Engineer: The target is a Mg chelatase-related protein C-terminal domain-containing protein from the Microgenomates group, and the site spans helices and loops. The binder is a nanobody.

Target: MTIDELLPRVEYSALLCLNRASEQFAFSYRRYESMLRISYTIASLDQSDIVTKHQLLEALQYREQRI

Starting design: EVQLVESGGGLVQPGGSLRLSCAASGSIRNIPGMAWYRQAPGKGRELVAGINGVGGTEYADSVKGRFTISRDNAKNTLYLQMNSLRPEDTAVYYCAFPLYISRPILLPEYWGQGTLVTVSS

Structure prediction before any mutation:
């Protein structure tokens, strides 16, 4: 799924959260895209049609643990 | 360049209704989401409602069940139907939305000038 297909499926407040994290931690485009993909995978496992703030925050937490 | 123009504000009695509109113009494509914010006098700007590209909505707890956000993708127009208005809903209402990010740019939010809603007897 391309980033163009993922972005419209993200809750507005979740997108704000990702953009703020991206600015704070200076995400590359690849990292930003990876966070979106991870968030969508988590949403899919939760049987959600959209990425909510919950899935996004969970994805960000996983990244912080490994880095 | 993108321009956002809010309209539909005004003075209304408690319990009344208003419908806000936000028209977007300029070079716009792939808008992933849109939102309404409000700022009451002496307070910070708060998210009132948001809608994403597939119609998923979210609302602040204070407006749930009273406000409805919607969009017309063909016209790039955002709406906020406000019912059962209360004096605490008095604020300047702003529409906002990020544009799609092209590499390596992250989306700035674009903001309109705001439209005043006053709920008073």
């Amino acid at each position: 799924m391309t980033i163009d297909e993922l972005l419209p499926r993200v809750e507005y407040s979740a997108l704000l959260c990702l953009n703020r994290a991206s600015e704070q931690f200076a995400f590359s485009y690849r990292r930003y895209e990876s966070m979106l993909r991870i968030s969508y995978t988590i949403a899919s496992l939760d049987q959600s049609d959209i990425v909510t703030k919950h899935q996004l925050l969970e994805a960000l937490q996983y990244r912080e643990q490994r880095i | 360049e993108v321009q956002l123009v809010e309209s539909g504000g005004g003075l209304v009695q408690p319990g009344g209704s208003l419908r806000l509109s936000c028209a977007a113009s300029g070079s716009i494509r792939n808008i992933p989401g849109m939102a309404w914010y409000r700022q009451a006098p002496g307070k910070g700007r708060e998210l009132v409602a948001g809608i994403n590209g597939v119609g998923g909505t979210e609302y602040a707890d204070s407006v749930k069940g009273r406000f409805t956000i919607s969009r017309d993708n063909a016209k790039n127009t955002l709406y906020l139907q406000m019912n059962s208005l209360r004096p605490e809903d008095t604020a300047v209402y702003y529409c906002a939305f990020p544009l799609y990010i092209s590499r390596p740019i992250l989306l700035p939010e674009y903001w309109g000038q705001g439209t005043l809603v006053t709920v008073s007897s």

Analyst: Every structure and outcome here is predicted, with no measurement behind it. Numbering is sequential along each chain, rather than by an antibody scheme.

Engineer: The starting nanobody is our working design. Does its p.Ala96Gly, p.Glu109Ala variant bind more tightly?

Analyst: No, less tightly, by prediction. Both original CDR3 residues graze target Tyr12, and Glu109 also brushes target Leu16. The variant has no reliable pose to explain the loss.

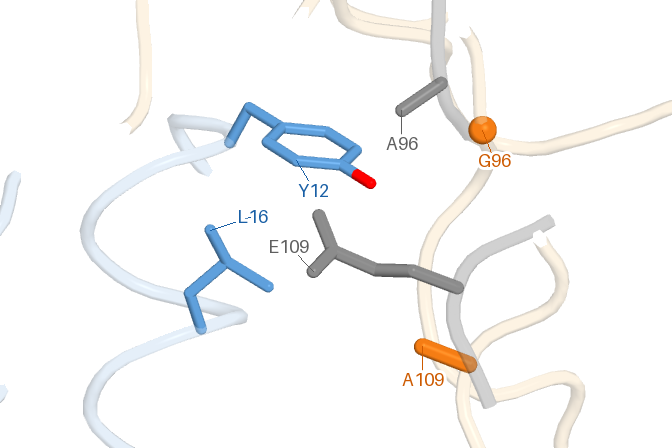
Substitutions p.Ala96Gly and p.Glu109Ala, with old side chains gray, new ones orange, and target Tyr12 and Leu16 blue. The close-ups each come from a single predicted structure, whose polar contacts are dashed; some don't hold up in repeat predictions, and the text doesn't count them.

Engineer: Does the p.Val54Trp, p.Ala96Met, p.Glu109Met variant lose or gain affinity?

Analyst: It loses much of its predicted affinity. In CDR2, Val54 rests against target Arg9 and shares a backbone hydrogen bond with target Pro8. Tryptophan may crowd that loop, but the new contacts are uncertain, and either methionine could contribute.

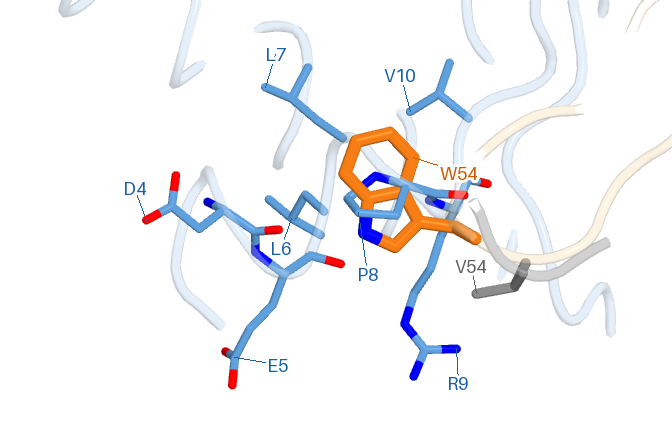
Substitution p.Val54Trp, overlaid on the earlier pose near target Pro8 and Arg9.

Engineer: If we make p.Gly50Met and p.Tyr100Met, do we lose affinity?

Analyst: Yes, predicted affinity falls sharply. CDR2's Gly50 skims target Tyr12, while CDR3's Tyr100 lies against target Leu7 and hydrogen-bonds to target Asp4. Without a dependable pose, crowding at 50 and the missing ring at 100 are both plausible causes.

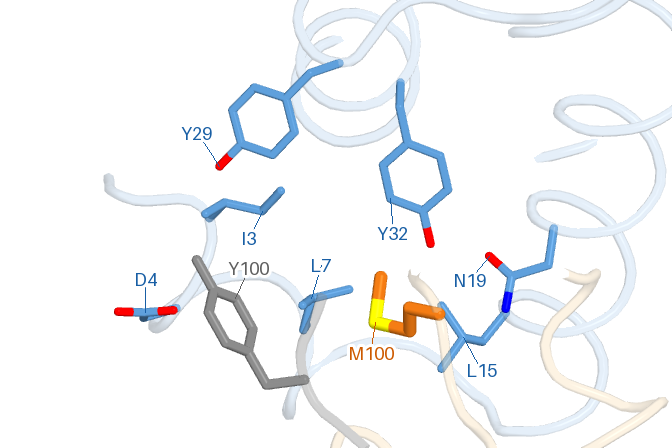
Substitution p.Tyr100Met, overlaid on the earlier pose near target Asp4 and Leu7.

Engineer: Describe how the p.Gly53Asn variant binds compared with the working design.

Analyst: It is predicted to bind far more weakly. Binder Gly53 hydrogen-bonds to target Pro8, backbone to backbone, and the variant cannot be placed reliably. This lone substitution suggests that CDR2 needs glycine's small size or backbone freedom here.

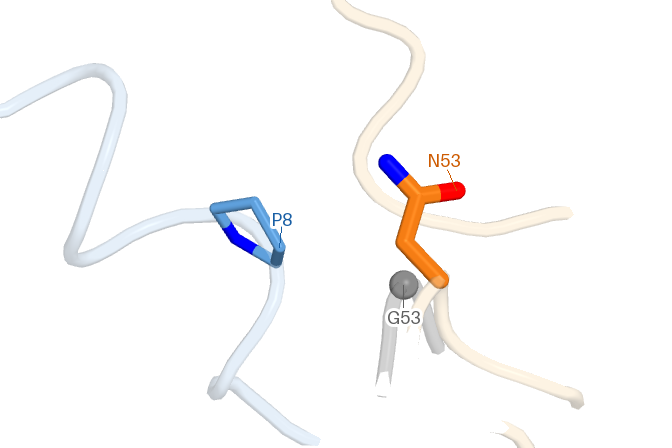
Substitution p.Gly53Asn beside target Pro8.

Engineer: Do p.Asn30Gly and p.Val54Glu bring about stronger binding?

Analyst: No, modelled binding weakens greatly. CDR1's Asn30 only brushes target Asp4. Glutamate at 54 might seem a partner for target Arg9, but no trustworthy pose supports that pairing. Valine's compact packing may suit this loop better.

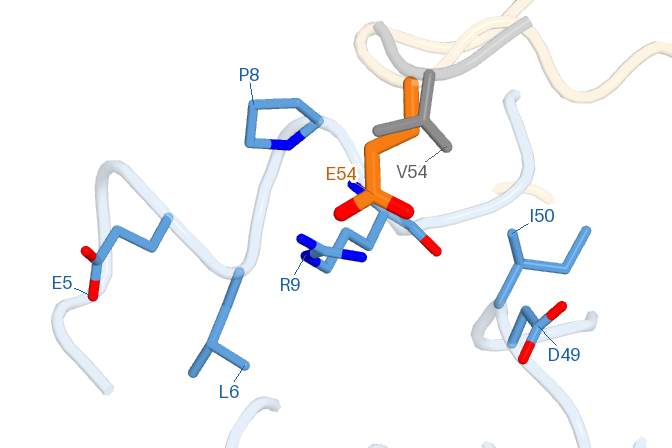
Substitution p.Val54Glu, overlaid on the earlier pose near target Pro8 and Arg9.

Engineer: Does the p.Ala35Val, p.Ile51Phe, p.Glu109Ser variant bind more tightly?

Analyst: No, far less tightly, by prediction. Binder Ala35 sits against target Tyr12, which the other two original residues graze. Extra bulk may crowd that ring, though the pose is unresolved and no substitution is isolated.

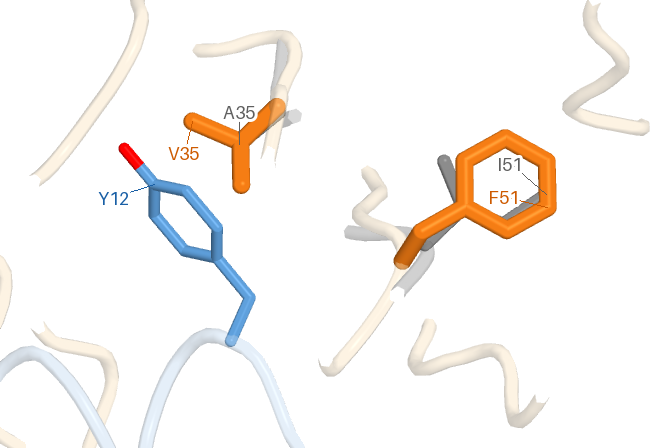
Substitutions p.Ala35Val and p.Ile51Phe, overlaid on the earlier pose near target Tyr12.

Engineer: Does combining p.Pro32Asp, p.Gly53Pro and p.Tyr100Ala lose or gain affinity?

Analyst: It loses predicted affinity heavily. CDR1's Pro32 meets target Leu7 and Leu15, an oily patch probably unsuited to aspartate. Proline at 53 removes a backbone hydrogen-bond donor, and alanine at 100 removes a ring. With no clear pose, any could be responsible.

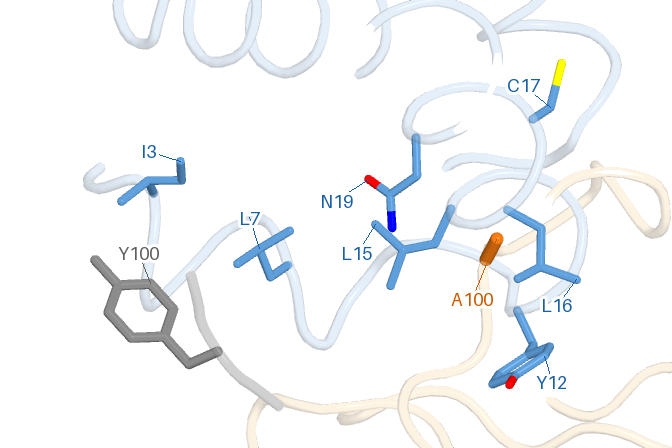
Substitution p.Tyr100Ala, overlaid on the earlier pose near target Ile3 and Leu7.

Engineer: If we make p.Ala35Pro, p.Gly50Ala and p.Gly53Glu, do we lose affinity?

Analyst: Yes, computed affinity falls. The small original residues fit beside target Tyr12 and Pro8. Larger or stiffer replacements may disturb that fit, though their contacts are unknown. The working design is still the starting nanobody.

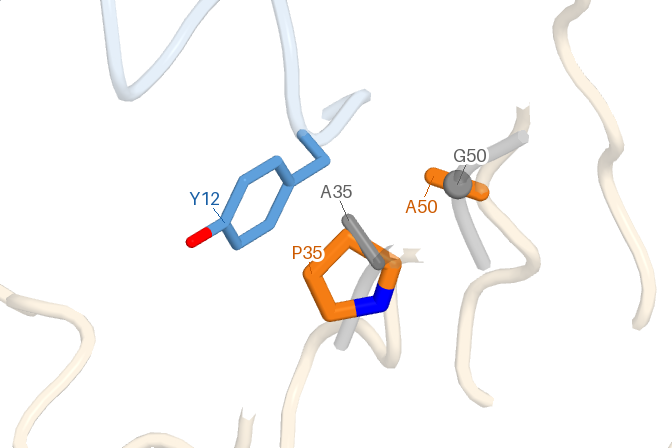
Substitutions p.Ala35Pro and p.Gly50Ala beside target Tyr12.

Engineer: Describe how the p.Leu106Arg, p.Leu107Ile variant binds.

Analyst: It binds more tightly in the prediction, and both substitutions carry forward. Binder position 106 gives up target Ser22, while 107, previously without a stable partner, meets target Asn19 and Tyr32. Binder Ile101 and Arg103 release target Tyr32 and Tyr29, respectively. CDR3 apparently rearranges, and neither substitution can take sole credit.

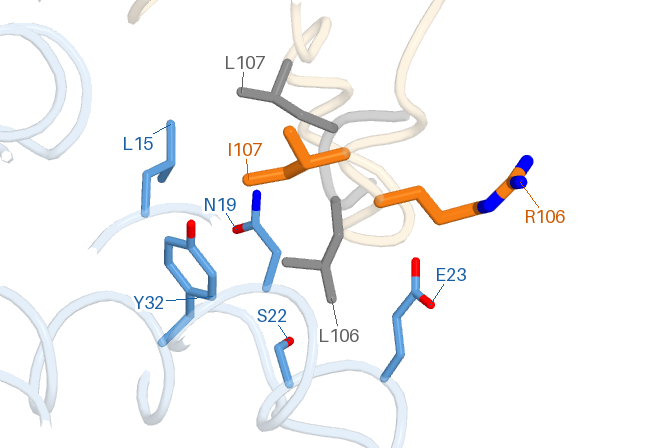
Substitutions p.Leu106Arg and p.Leu107Ile with target Asn19, Ser22 and Tyr32.

Engineer: Does p.Pro98Leu bring about stronger binding than this working design has?

Analyst: Yes, stronger binding is predicted, and it is kept. In CDR3, leucine retains proline's contacts with target Tyr12 and Leu15 and adds target Leu16, so its longer hydrophobic side chain probably fills the space better. Binder Ile107 also trades packing against target Asn19 for a backbone hydrogen bond to it.

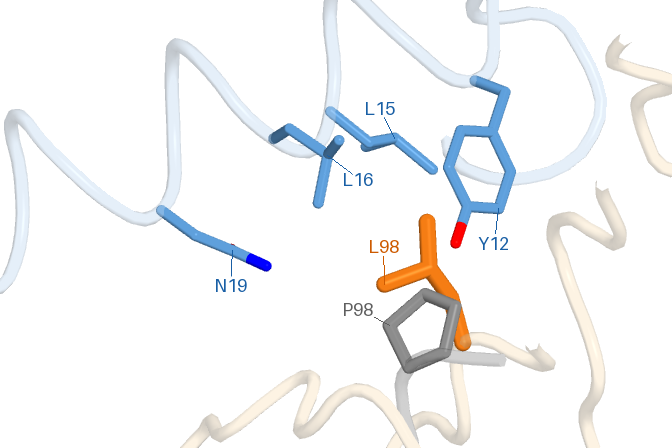
Substitution p.Pro98Leu with target Tyr12, Leu15 and Leu16.

Engineer: Does the p.Asn52His, p.Tyr100Asn variant bind more tightly?

Analyst: No, far less tightly, as modelled. Binder Asn52 nestles against target Pro8 and Val10, hydrogen-bonding to the latter's backbone, while binder Tyr100 now covers target Ile3 and Leu7. No convincing pose emerges, but histidine may spoil the bond, and asparagine offers little hydrophobic surface.

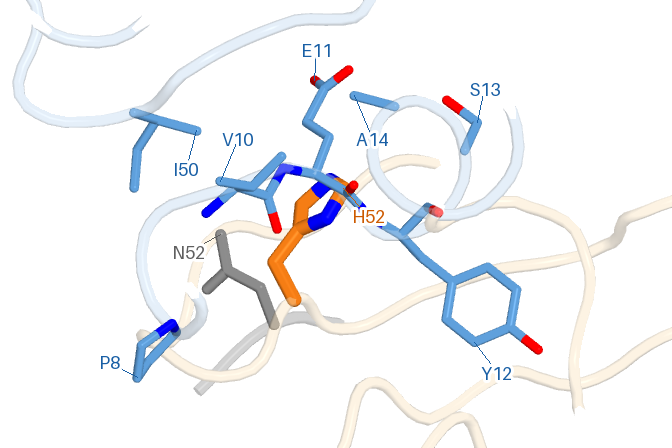
Substitution p.Asn52His, overlaid on the earlier pose near target Pro8 and Val10.

Engineer: Does the p.Gly53Glu, p.Glu58Asp variant lose or gain affinity?

Analyst: It suffers a large predicted loss. CDR2's Glu58 hydrogen-bonds to the backbone of target Tyr12 and Ser13, and to that serine's side chain. Aspartate may fall short, but the pose is uncertain, and losing binder Gly53 could suffice.

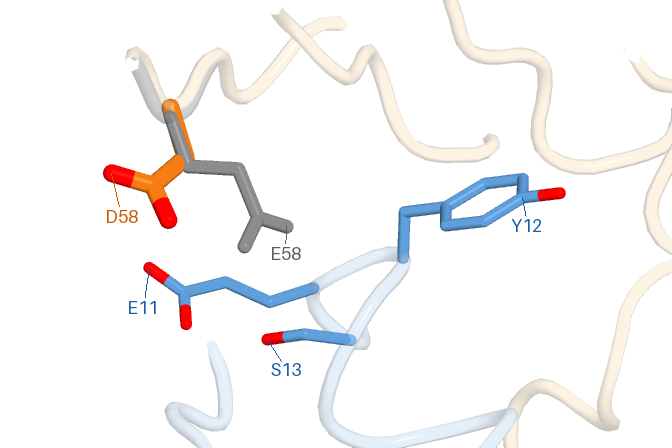
Substitution p.Glu58Asp, overlaid on the earlier pose near target Glu11, Tyr12 and Ser13.

Engineer: If we make p.Glu58Met and p.Ile105Tyr, do we lose affinity?

Analyst: Yes, predicted affinity falls steeply. Methionine removes a like charge near target Glu11 but cannot reproduce glutamate's hydrogen bonds, which may matter more. Replacing binder Ile105 could also disturb packing against target Tyr29 and Tyr32. Neither new residue can be placed reliably.

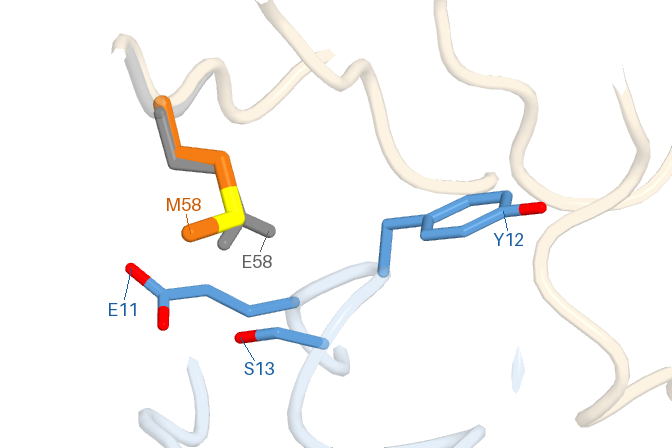
Substitution p.Glu58Met, overlaid on the earlier pose near target Glu11, Tyr12 and Ser13.

Engineer: Describe how the p.Pro32Val, p.Tyr100Trp, p.Ile107Tyr variant binds.

Analyst: It is predicted to bind more tightly and becomes the working design. Binder Val32 keeps target Leu7 and Leu15. Binder Trp100 holds target Ile3 and Leu7 and adds target Tyr29 and Tyr32. Binder Tyr107 loses target Leu7 and the hydrogen bond to target Asn19, but lies along target Asn19, Ser22, Glu23 and Tyr32, hydrogen-bonding to the serine and the glutamate's backbone. Binder Ser102 also gains target Tyr29. The larger rings plausibly bridge the helices better, though this step isolates no substitution.

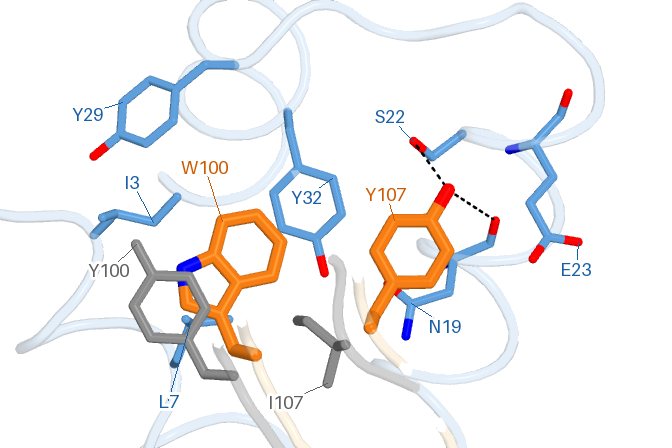
Substitutions p.Tyr100Trp and p.Ile107Tyr with target Ile3, Leu7, Ser22, Glu23, Tyr29 and Tyr32.

Engineer: Do p.Arg103Ser and p.Ile105Leu bring about stronger binding?

Analyst: No, predicted binding roughly matches the working design's, so neither is kept. Neither residue at binder position 103 has a lasting contact, and leucine at 105 meets target Tyr32 as isoleucine does. Binder Trp100 gains a hydrogen bond to that tyrosine, perhaps offsetting the one binder Tyr107 loses to target Glu23.

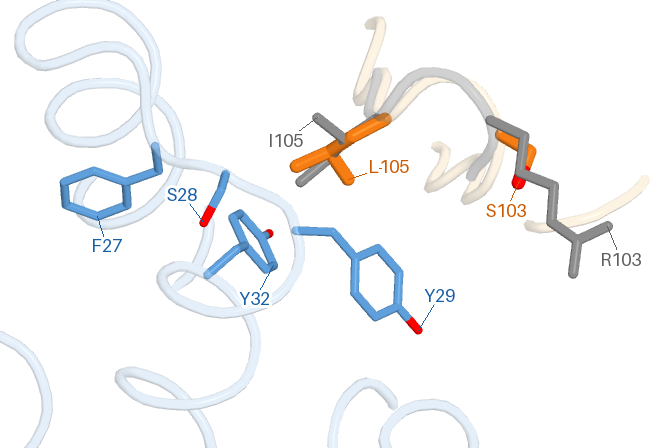
Substitutions p.Arg103Ser and p.Ile105Leu with target Tyr29 and Tyr32.

Engineer: Does the p.Ile105Leu, p.Pro108Thr variant bind more tightly?

Analyst: No, less tightly, by prediction. Binder Leu105 adds target Tyr29, and binder Trp100 hydrogen-bonds to target Tyr32 but leaves target Tyr29. Binder Tyr107 loses target Ser22. Neither residue at 108 has a steady contact, yet leucine seems tolerated in the previous step, so the proline may help shape CDR3.

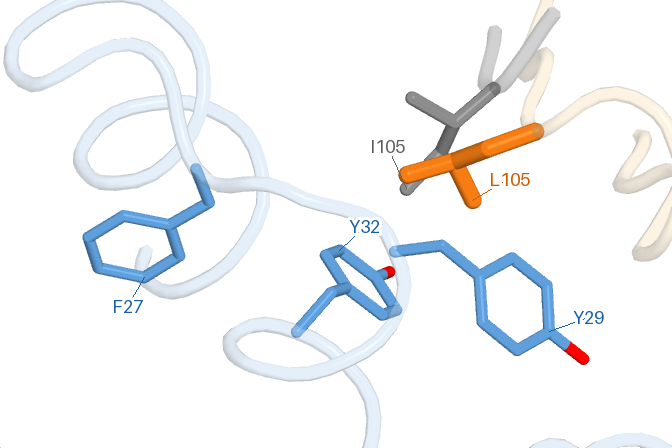
Substitution p.Ile105Leu with target Phe27, Tyr29 and Tyr32.

Engineer: Does the p.Gly33Leu, p.Ser102Met variant lose or gain affinity?

Analyst: It loses a great deal of predicted affinity. CDR1's Gly33 only skims target Tyr12, whereas leucine presses against it and target Leu15. Binder position 102 keeps target Tyr29. Binder Val32 loses target Leu15, and binder Tyr107 its bond to target Glu23. Crowding is possible, but these contacts don't explain so large a drop.

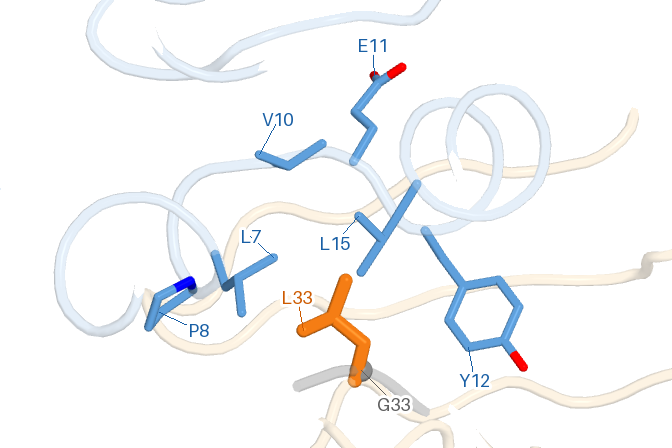
Substitution p.Gly33Leu with target Tyr12 and Leu15.

Engineer: Which design is best overall?

Analyst: The one carrying p.Pro32Val, p.Pro98Leu, p.Tyr100Trp, p.Leu106Arg and p.Leu107Tyr. It is predicted to bind far better than the start, with a confidently modelled interface.

Final design: EVQLVESGGGLVQPGGSLRLSCAASGSIRNIVGMAWYRQAPGKGRELVAGINGVGGTEYADSVKGRFTISRDNAKNTLYLQMNSLRPEDTAVYYCAFLLWISRPIRYPEYWGQGTLVTVSS

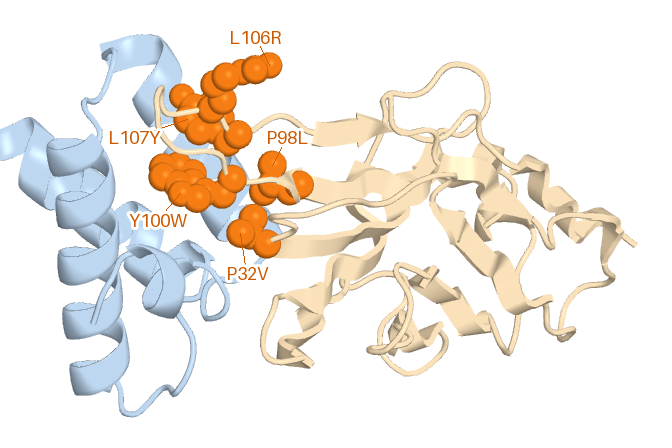
The final complex, with the target pale blue, the binder pale orange and changed side chains as orange spheres.

Engineer: What does this target want from a binder?

Analyst: The predictions favor hydrophobic coverage of its helices: valine at binder position 32, leucine at 98, isoleucine or leucine at 105, tryptophan at 100, and tyrosine at 107, which also supplies hydrogen bonds. Only Leu98 shows its benefit in isolation.

They favor keeping binder Ala35 and framework Tyr37 and Leu47 around target Tyr12, with binder Glu109 hydrogen-bonding to it. Along target Pro8 to Ser13, they favor the hydrogen bonds of binder Asn52, Gly53, Val54 and Glu58.

They argue most directly against replacing binder Gly53. Combined substitutions also caution against bulk at binder positions 33, 35, 50 and 54, negative charge at 32 or 54, and losing the ring at 100 or the proline at 108.